Researcher: The target is the PsbP C-terminal domain-containing protein from Chlorella, possibly one domain of it, and the binder is a small helical protein of 64 residues. Which surface does the binder cover? The starting sequences are these.
Target: MADGIDGRTILNSVLGAYGLPQLKAAAGYRLFDDPEEPYSFEYPRSWVRRNNSLRSGFVISDFNTADQLKIEVFPQPPPELPLAQAVVAKLVNPAAEVGGDSRLELPPVSRIKTEVRVIDGKEYTIVAFPSETITRSGYQVRRKNLAVAASRRGSVYCLGCSARSDQYNADKEAIFEHIVTSFRLG
Binder, starting design: DSPYGLSPEEEKARKEHMRKVLEDPELMAADFEAKGLGEYLEILQKSLKAMGHFLRIMRDYVNQ

Predicted complex (target, then binder):
């Protein structure tokens, strides 16, 4: 066991010995690569991590715009439930917010767009979908979502990015695309 | 790496060697030993993600 030497230090030494680039995020991004988690991804350097003590997932967000990403993990759904629908349900997760002030509605299946990509021999499912939140004052807030999911040892790991629909633009689309395409599950 | 001292032929040979390393676990192990990194290979293999990062970065380099 490599006690006292973390896996990233070992990796960087090996990369150096091969004359290969070091593991780092693209300019303007930070790398999430917690050694205790089987996944990694890049996110904007200005976004801030928030822990959610009410559930196992966590959120990274831009306080200025409320753009955010969520990480969720759940058991592989049965074959009759399409993976994309399960991912959408988990990411919006109305039941987890019952004690909160907002309720999220699931989009109709016709509004869920799915693409499968194979990267380094692993299958990743990209999901685009709309969502809605109702504030305590009763206002409907529509959001656009882009997510990625993959399976590992009987569980689905997913990362979903969202922004208010009225603030969504090409720059945010490019950011979300970068985040989801950087997602890797070990 | 592509040190600016390598000729195109030398760079091609380097990528071909790396491609073989990616495809052959025994060659990878021998190559790590030759570089003095034998104990590091085991650590990479046992990590959740480090071997995957290594393979991806090497594959990206070989394919550029």

Modeller: It covers one helix of the target and the loops and strand edges beside it. The helix offers a greasy strip, I10, L11, V14, L15 and Y18, which continues into loop residues L20 and L23. Nearby lies an acidic, polar rim with D33, D34, E37 and P38, then Y39 and S40. Binder helices 3 and 4 do most of the covering, with help from helices 1 and 2. Everything here is computed: the structures are predicted, and each verdict comes from a score on the modelled interface, not from a laboratory measurement. Whether any of these designs really binds is unknown.

Researcher: Start with the mutant Y40D/R59S. Binder Y40 is in helix 3 and R59 in helix 4.

Modeller: It is predicted to destabilize the complex strongly, so the working design stays as it is. Binder Y40 packs against target I10, S13 and V14, and D40 hardly reaches them. R59 forms a salt bridge with target D120, which S59 loses. A likely reason is that a small, charged aspartate is a poor substitute for an aromatic ring on a greasy patch, though the pair can't be separated.

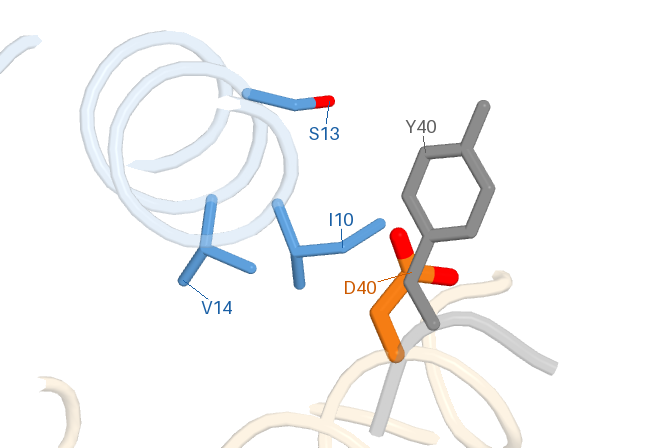
Y40D in the binder, with the old side chain gray, the new one orange and target residues I10, S13 and V14 blue. The close-ups each come from a single predicted structure, whose polar contacts are dashed; the discussion ignores those that don't recur across predictions.

Researcher: Next is L44Y/L48Q/R59K, with one substitution in helix 3 and two in helix 4.

Modeller: This mutant ranks far worse and is set aside. Y44 still packs on target I10, L11 and V14, as L44 does. Q48 touches target G186 instead of P38, and K59 keeps only a marginal contact with D120. Binder H53 also loses its hydrogen bond to target D33. These shifts don't fully explain so large a drop, and no single substitution can be blamed.

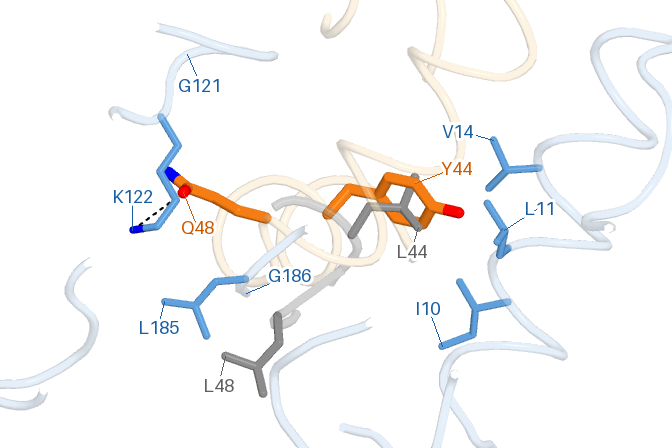
L44Y and L48Q in the binder, with the old binder laid onto the new pose, near target residues I10, L11, V14, K122 and G186.

Researcher: What about E23N/L48P? E23 sits in helix 1, away from the target.

Modeller: Predicted affinity is lower, by a plain margin, and the working design is unchanged. Position 23 has no steady contact before or after. At 48, the packing moves from target P38 to G186, while binder H53 trades its hydrogen bond to D33 for one to S40. The contacts alone don't settle the matter. One possibility is strain in helix 4, since proline lacks the backbone N-H that helices use for hydrogen bonding.

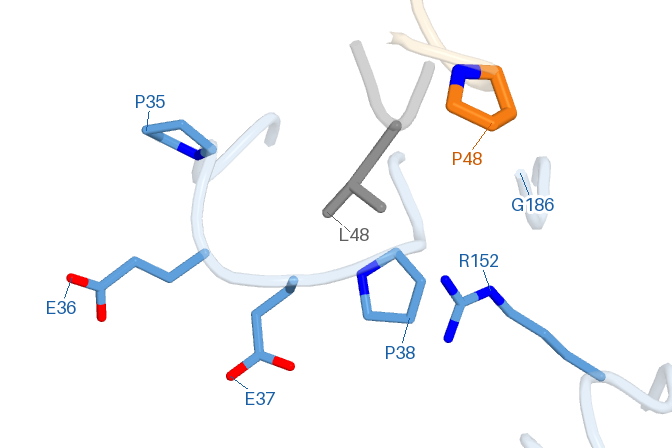
L48P in the binder, near target residues E37, P38 and G186.

Researcher: Consider R14W/L44E/F54R, which touches helices 1, 3 and 4.

Modeller: The modelled interaction gets much weaker, and nothing is carried forward. In the working design, R14 hydrogen-bonds to the backbone of target Y18 and G19, L44 packs on I10, L11 and V14, and F54 packs on V14 and Y18. For the mutant, the model doesn't settle on a trustworthy placement, so its new contacts can't be read. Charged side chains at 44 and 54 probably suit this greasy strip badly, but the three substitutions come together.

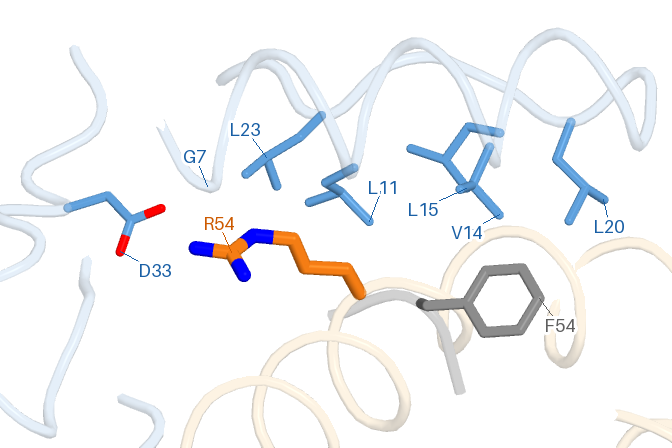
F54R in the binder, laid onto the earlier design's pose, near target residues L11, V14 and L15.

Researcher: And R14M/K49R/G52N? K49 and G52 are both in helix 4.

Modeller: This one is predicted to destabilize the complex strongly, so the working design stands. M14 loses the hydrogen bonds to the backbone of target Y18 and G19, as expected of a side chain with no good hydrogen-bonding group. R49 keeps K49's salt bridge with target D33, but not its hydrogen bonds to the backbone of D34, E37 and Y39, nor its packing on P38 and Y39. Position 52 has no steady contact either way. The mutant doesn't show whether 14, 49 or 52 matters most.

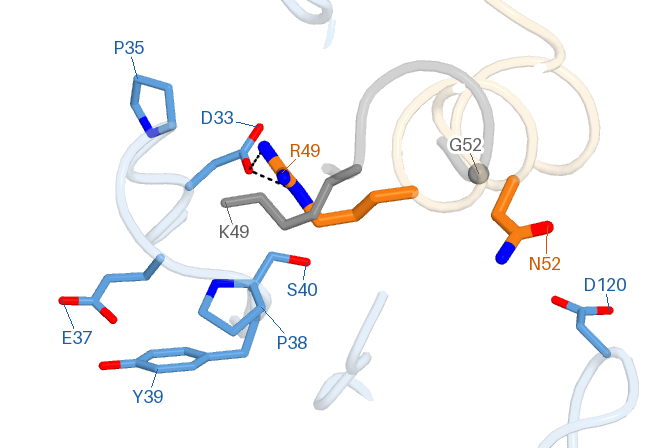
K49R and G52N in the binder, near target residues D33, E37, P38 and Y39.

Researcher: Now two helix 4 substitutions, H53E/I57A.

Modeller: It ranks far worse, and neither substitution is kept. Binder H53 packs on target L11, L23 and D33 and hydrogen-bonds to D33, while I57 packs on L15 and L23. The mutant has no dependable pose to compare. Glutamate at 53 would put a negative charge near the negative D33, which may be part of the problem.

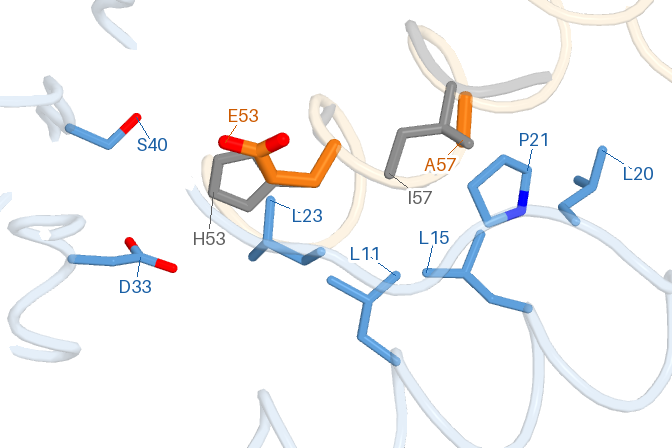
H53E and I57A in the binder, laid onto the earlier design's pose, near target residues L11, L15, L23 and D33.

Researcher: The same two positions again, with H53Y/I57V.

Modeller: Predicted affinity is again far lower, and the working design doesn't change. The old contacts are those just described, and the new ones can't be read with confidence. Both replacements are uncharged, and valine is only slightly smaller than isoleucine, so the contacts offer no clear reason for a loss this large.

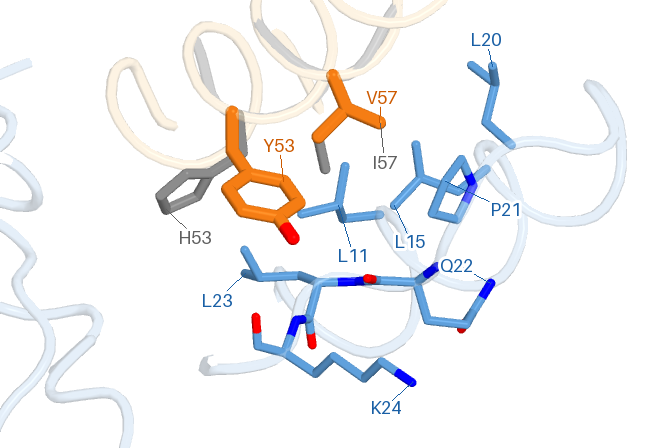
H53Y and I57V in the binder, laid onto the earlier design's pose, near target residues L11, L15 and L23.

Researcher: Take M18L/K35Q/A50P, in helices 1, 2 and 4.

Modeller: This mutant is predicted to stabilize the complex, by a plain margin, and becomes the working design with all three substitutions. L18 packs on target Y18, where M18 packs on L20. Q35 still packs on Y18 and adds a hydrogen bond to it. P50 packs on target G7 and L11, which A50 only grazes, perhaps because proline has more greasy surface than alanine. R14 gives up its hydrogen bond to the backbone of G19 but keeps the one to Y18. How the three share the gain is unknown.

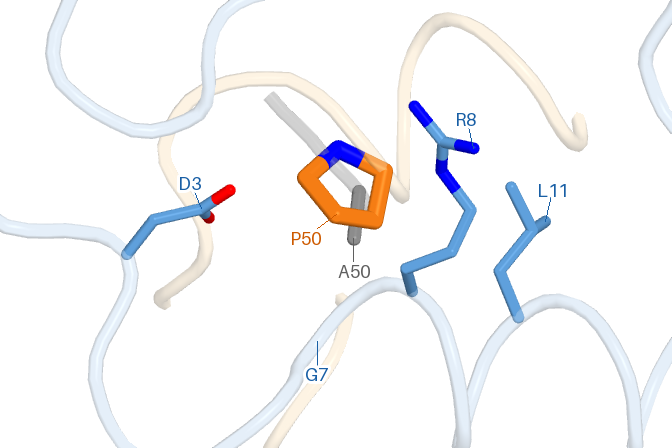
A50P in the binder, near target residues G7, R8 and L11.

Researcher: From that design, what does K49G/F54S do?

Modeller: The complex is expected to lose a great deal of affinity, so the new working design stays. K49 bridges to target D33, hydrogen-bonds to the backbone of D34, E37 and Y39, and packs on P38 and Y39. F54 packs on target V14 and Y18. No reliable pose replaces these contacts. Glycine has no side chain to offer D33, and serine is small and polar where F54 is large and greasy.

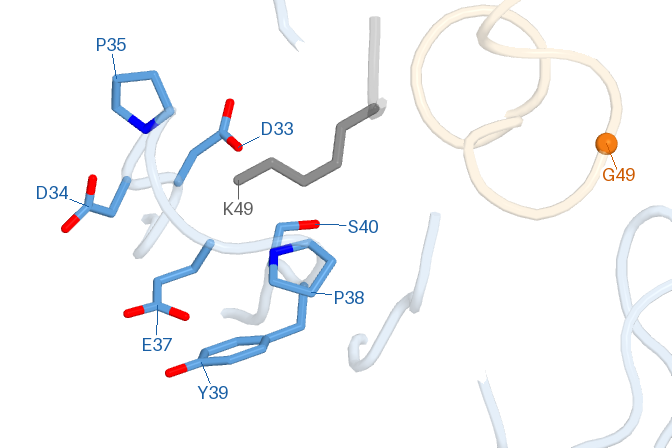
K49G in the binder, laid onto the earlier design's pose, near target residues D33, E37, P38 and Y39.

Researcher: Y4N/K49A also changes position 49, this time with a loop residue near the binder's start.

Modeller: It ranks far worse and is dropped. Y4 makes no steady contact with the target, so suspicion falls on 49, where alanine can't supply the positive charge that faces target D33. That is an inference, because the two substitutions are never tested apart and the mutant's pose is unreliable.

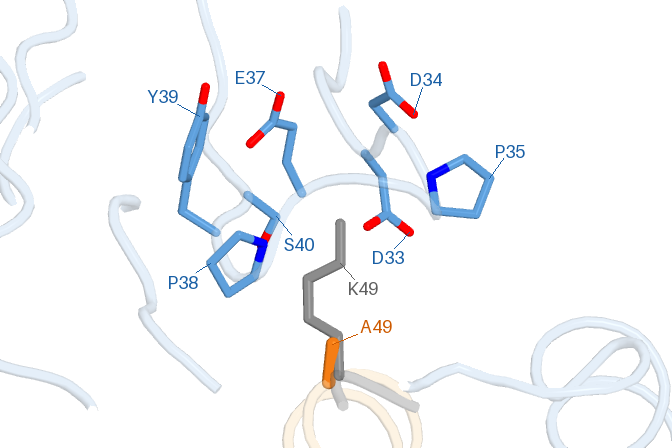
K49A in the binder, laid onto the earlier design's pose, near target residues D33, D34, E37 and Y39.

Researcher: How does Y40R/P50A/H53E fare? It puts alanine back at 50.

Modeller: The modelled interaction gets much weaker, and the working design holds. The contacts at stake are Y40 on target I10, S13 and V14, P50 on G7 and L11, and H53 on L11, L23 and D33. None can be traced confidently in the mutant. Arginine at 40, like aspartate before it, brings charge to a greasy patch, a plausible handicap that can't be isolated here.

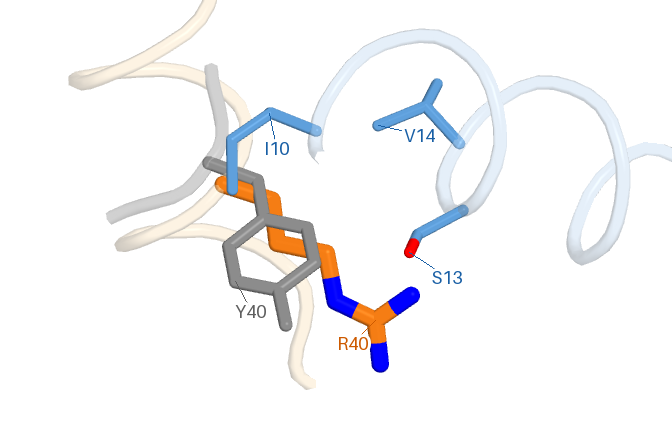
Y40R in the binder, laid onto the earlier design's pose, near target residues I10, S13 and V14.

Researcher: And Y4F/R14Y?

Modeller: Predicted affinity is essentially unchanged, so the substitutions aren't adopted. F4 gains packing on target Y18 and G19, where Y4 has no steady contact. Y14 keeps the hydrogen bond to the backbone of Y18 that R14 makes, which is reasonable because tyrosine also carries a polar group. The added packing at 4 brings no visible benefit.

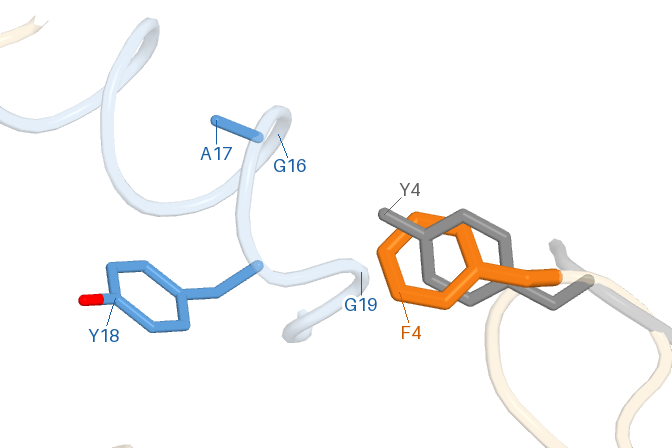
Y4F in the binder, near target residues A17, Y18 and G19.

Researcher: L37F/R56L pairs a helix 3 position with one in helix 4. What happens there?

Modeller: It is predicted to destabilize the complex strongly, and the working design is kept. L37 only brushes target A17, and R56 sits near target R184, a pairing of like charges. Removing that arginine might look helpful on charge alone, yet the mutant loses its dependable pose. The contacts don't explain why.

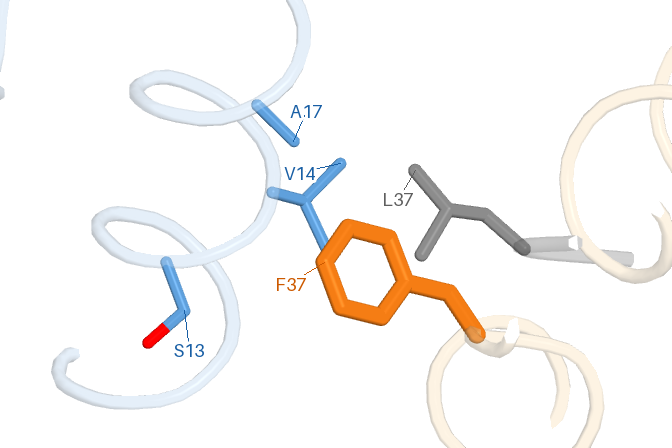
L37F in the binder, near target residues S13, V14 and A17.

Researcher: Try K49R/P50H, neighbours in helix 4.

Modeller: This mutant ranks better, by a plain margin, and both substitutions enter the working design. R49 keeps the salt bridge with target D33, hydrogen-bonds to the backbone of E37, P38 and G186, and packs on P38, Y39 and R184. H50 packs on G7, R8, L11 and D33, and hydrogen-bonds to D33 and to the backbone of R8. Histidine's polar ring can make such bonds, while proline's side chain can't. Elsewhere, L48 moves from target P38 to K122 and G186, H53 swaps its hydrogen bond from D33 to S40, and R59 loses its salt bridge with D120. The gain belongs to the pair.

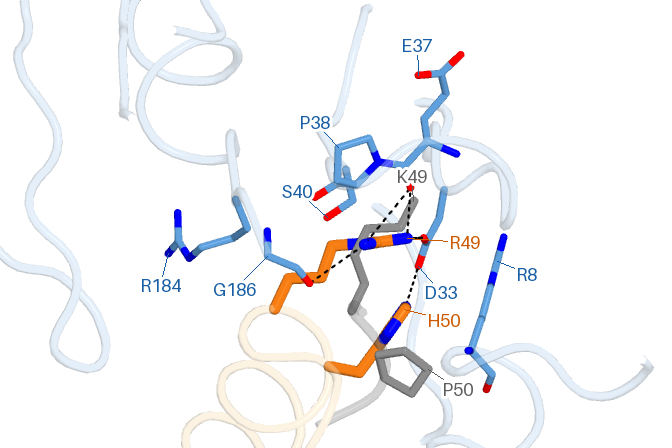
K49R and P50H in the binder, near target residues R8, D33, E37, P38 and G186.

Researcher: With histidine now at 50, what does H50L/I57R do?

Modeller: Predicted affinity is far lower, and the working design remains. L50 keeps only the packing on target G7, since leucine's side chain can't hydrogen-bond. R57 holds on to L15 and L23, and even adds L20 and a hydrogen bond to the backbone of P21. Meanwhile L48 loses K122, R49 loses its hydrogen bond to the backbone of G186, and H53 loses the one to S40. The extra contacts at 57 don't rescue the mutant.

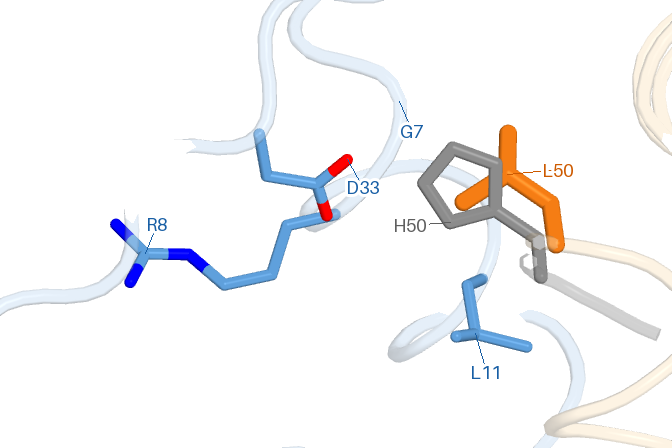
H50L in the binder, near target residues G7, R8, L11 and D33.

Researcher: Next, L48Q/R49F.

Modeller: It ranks far worse and goes no further. Q48 keeps target G186 but loses K122. F49 packs on D33 and S40, without the salt bridge or backbone hydrogen bonds of R49. H50 also loses its packing on R8 and D33 and its hydrogen bond to D33. Phenylalanine has no charge to pair with D33, a likely contributor.

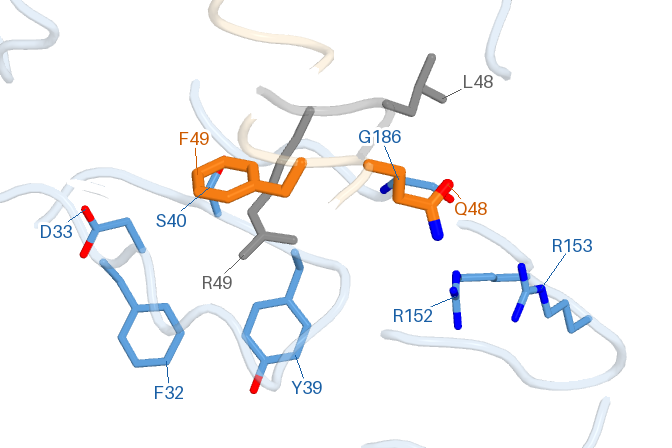
L48Q and R49F in the binder, near target residues D33, Y39, S40 and G186.

Researcher: And L18F/R49W/F54T?

Modeller: The complex is predicted to be strongly destabilized, so the working design is untouched. L18 packs on target Y18, R49 holds the acidic rim, and F54 packs on L11, V14, L15 and Y18. The mutant gives no trustworthy pose. Tryptophan can't replace arginine's charge, though blame can't be divided among the three.

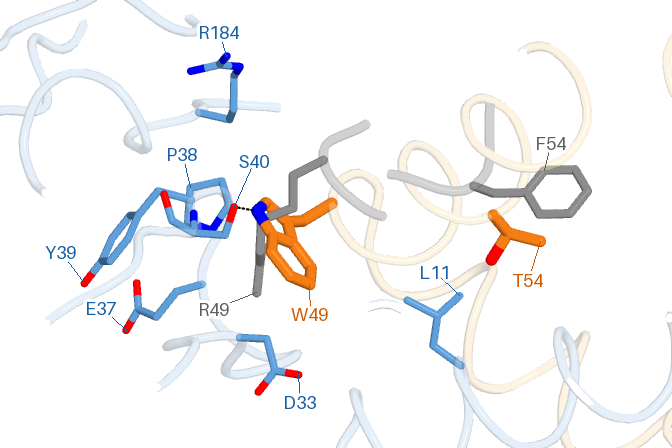
R49W and F54T in the binder, near target residues L11, D33, E37, P38 and Y39.

Researcher: Which design is best overall, and how does it differ from the start?

Modeller: The best is the mutant that brought in K49R/P50H. Relative to the start it carries M18L/K35Q/K49R/A50H, and it ranks better by a plain margin.
Final binder: DSPYGLSPEEEKARKEHLRKVLEDPELMAADFEAQGLGEYLEILQKSLRHMGHFLRIMRDYVNQ

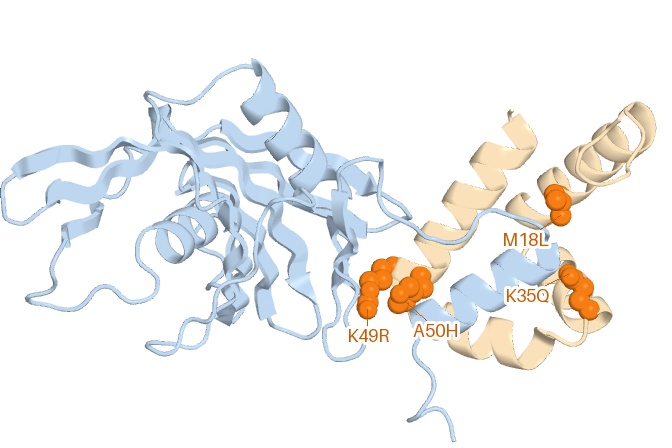
The whole final complex, with the target pale blue, the binder pale orange and the side chains that differ from the start shown as orange spheres.

Researcher: What does this target want from a binder?

Modeller: The predictions favor a greasy face on the target's helix and a basic, hydrogen-bonding edge along its acidic rim. For the first, keep Y40, L44 and F54 against target I10, L11, V14, L15 and Y18. Charge at any of them, or a small polar residue at 54, appears only in mutants that rank far worse. Even L44Y, which keeps its contacts, belongs to such a mutant.

For the rim, position 49 wants a positive charge facing target D33. Glycine, alanine, phenylalanine and tryptophan all sit in mutants that fall far behind. Arginine appears in the best design but also in a poor mutant alongside R14M/G52N, so its neighbours matter. At 50, histidine is favored with R49, and proline served well before it.

H53, I57 and L48 are best left alone: every replacement tried there ranks worse or far worse, always in company. Position 14 should be able to hydrogen-bond to the backbone of target Y18, as arginine and tyrosine both do. L18 and Q35 are reasonable choices facing Y18, but they share their credit with A50P. The salt bridge from R59 to D120 seems dispensable, since the best design lacks it. More contacts aren't automatically better, as F4 and R57 show. Most substitutions were tested in groups, so these are leanings to check one at a time, not rules.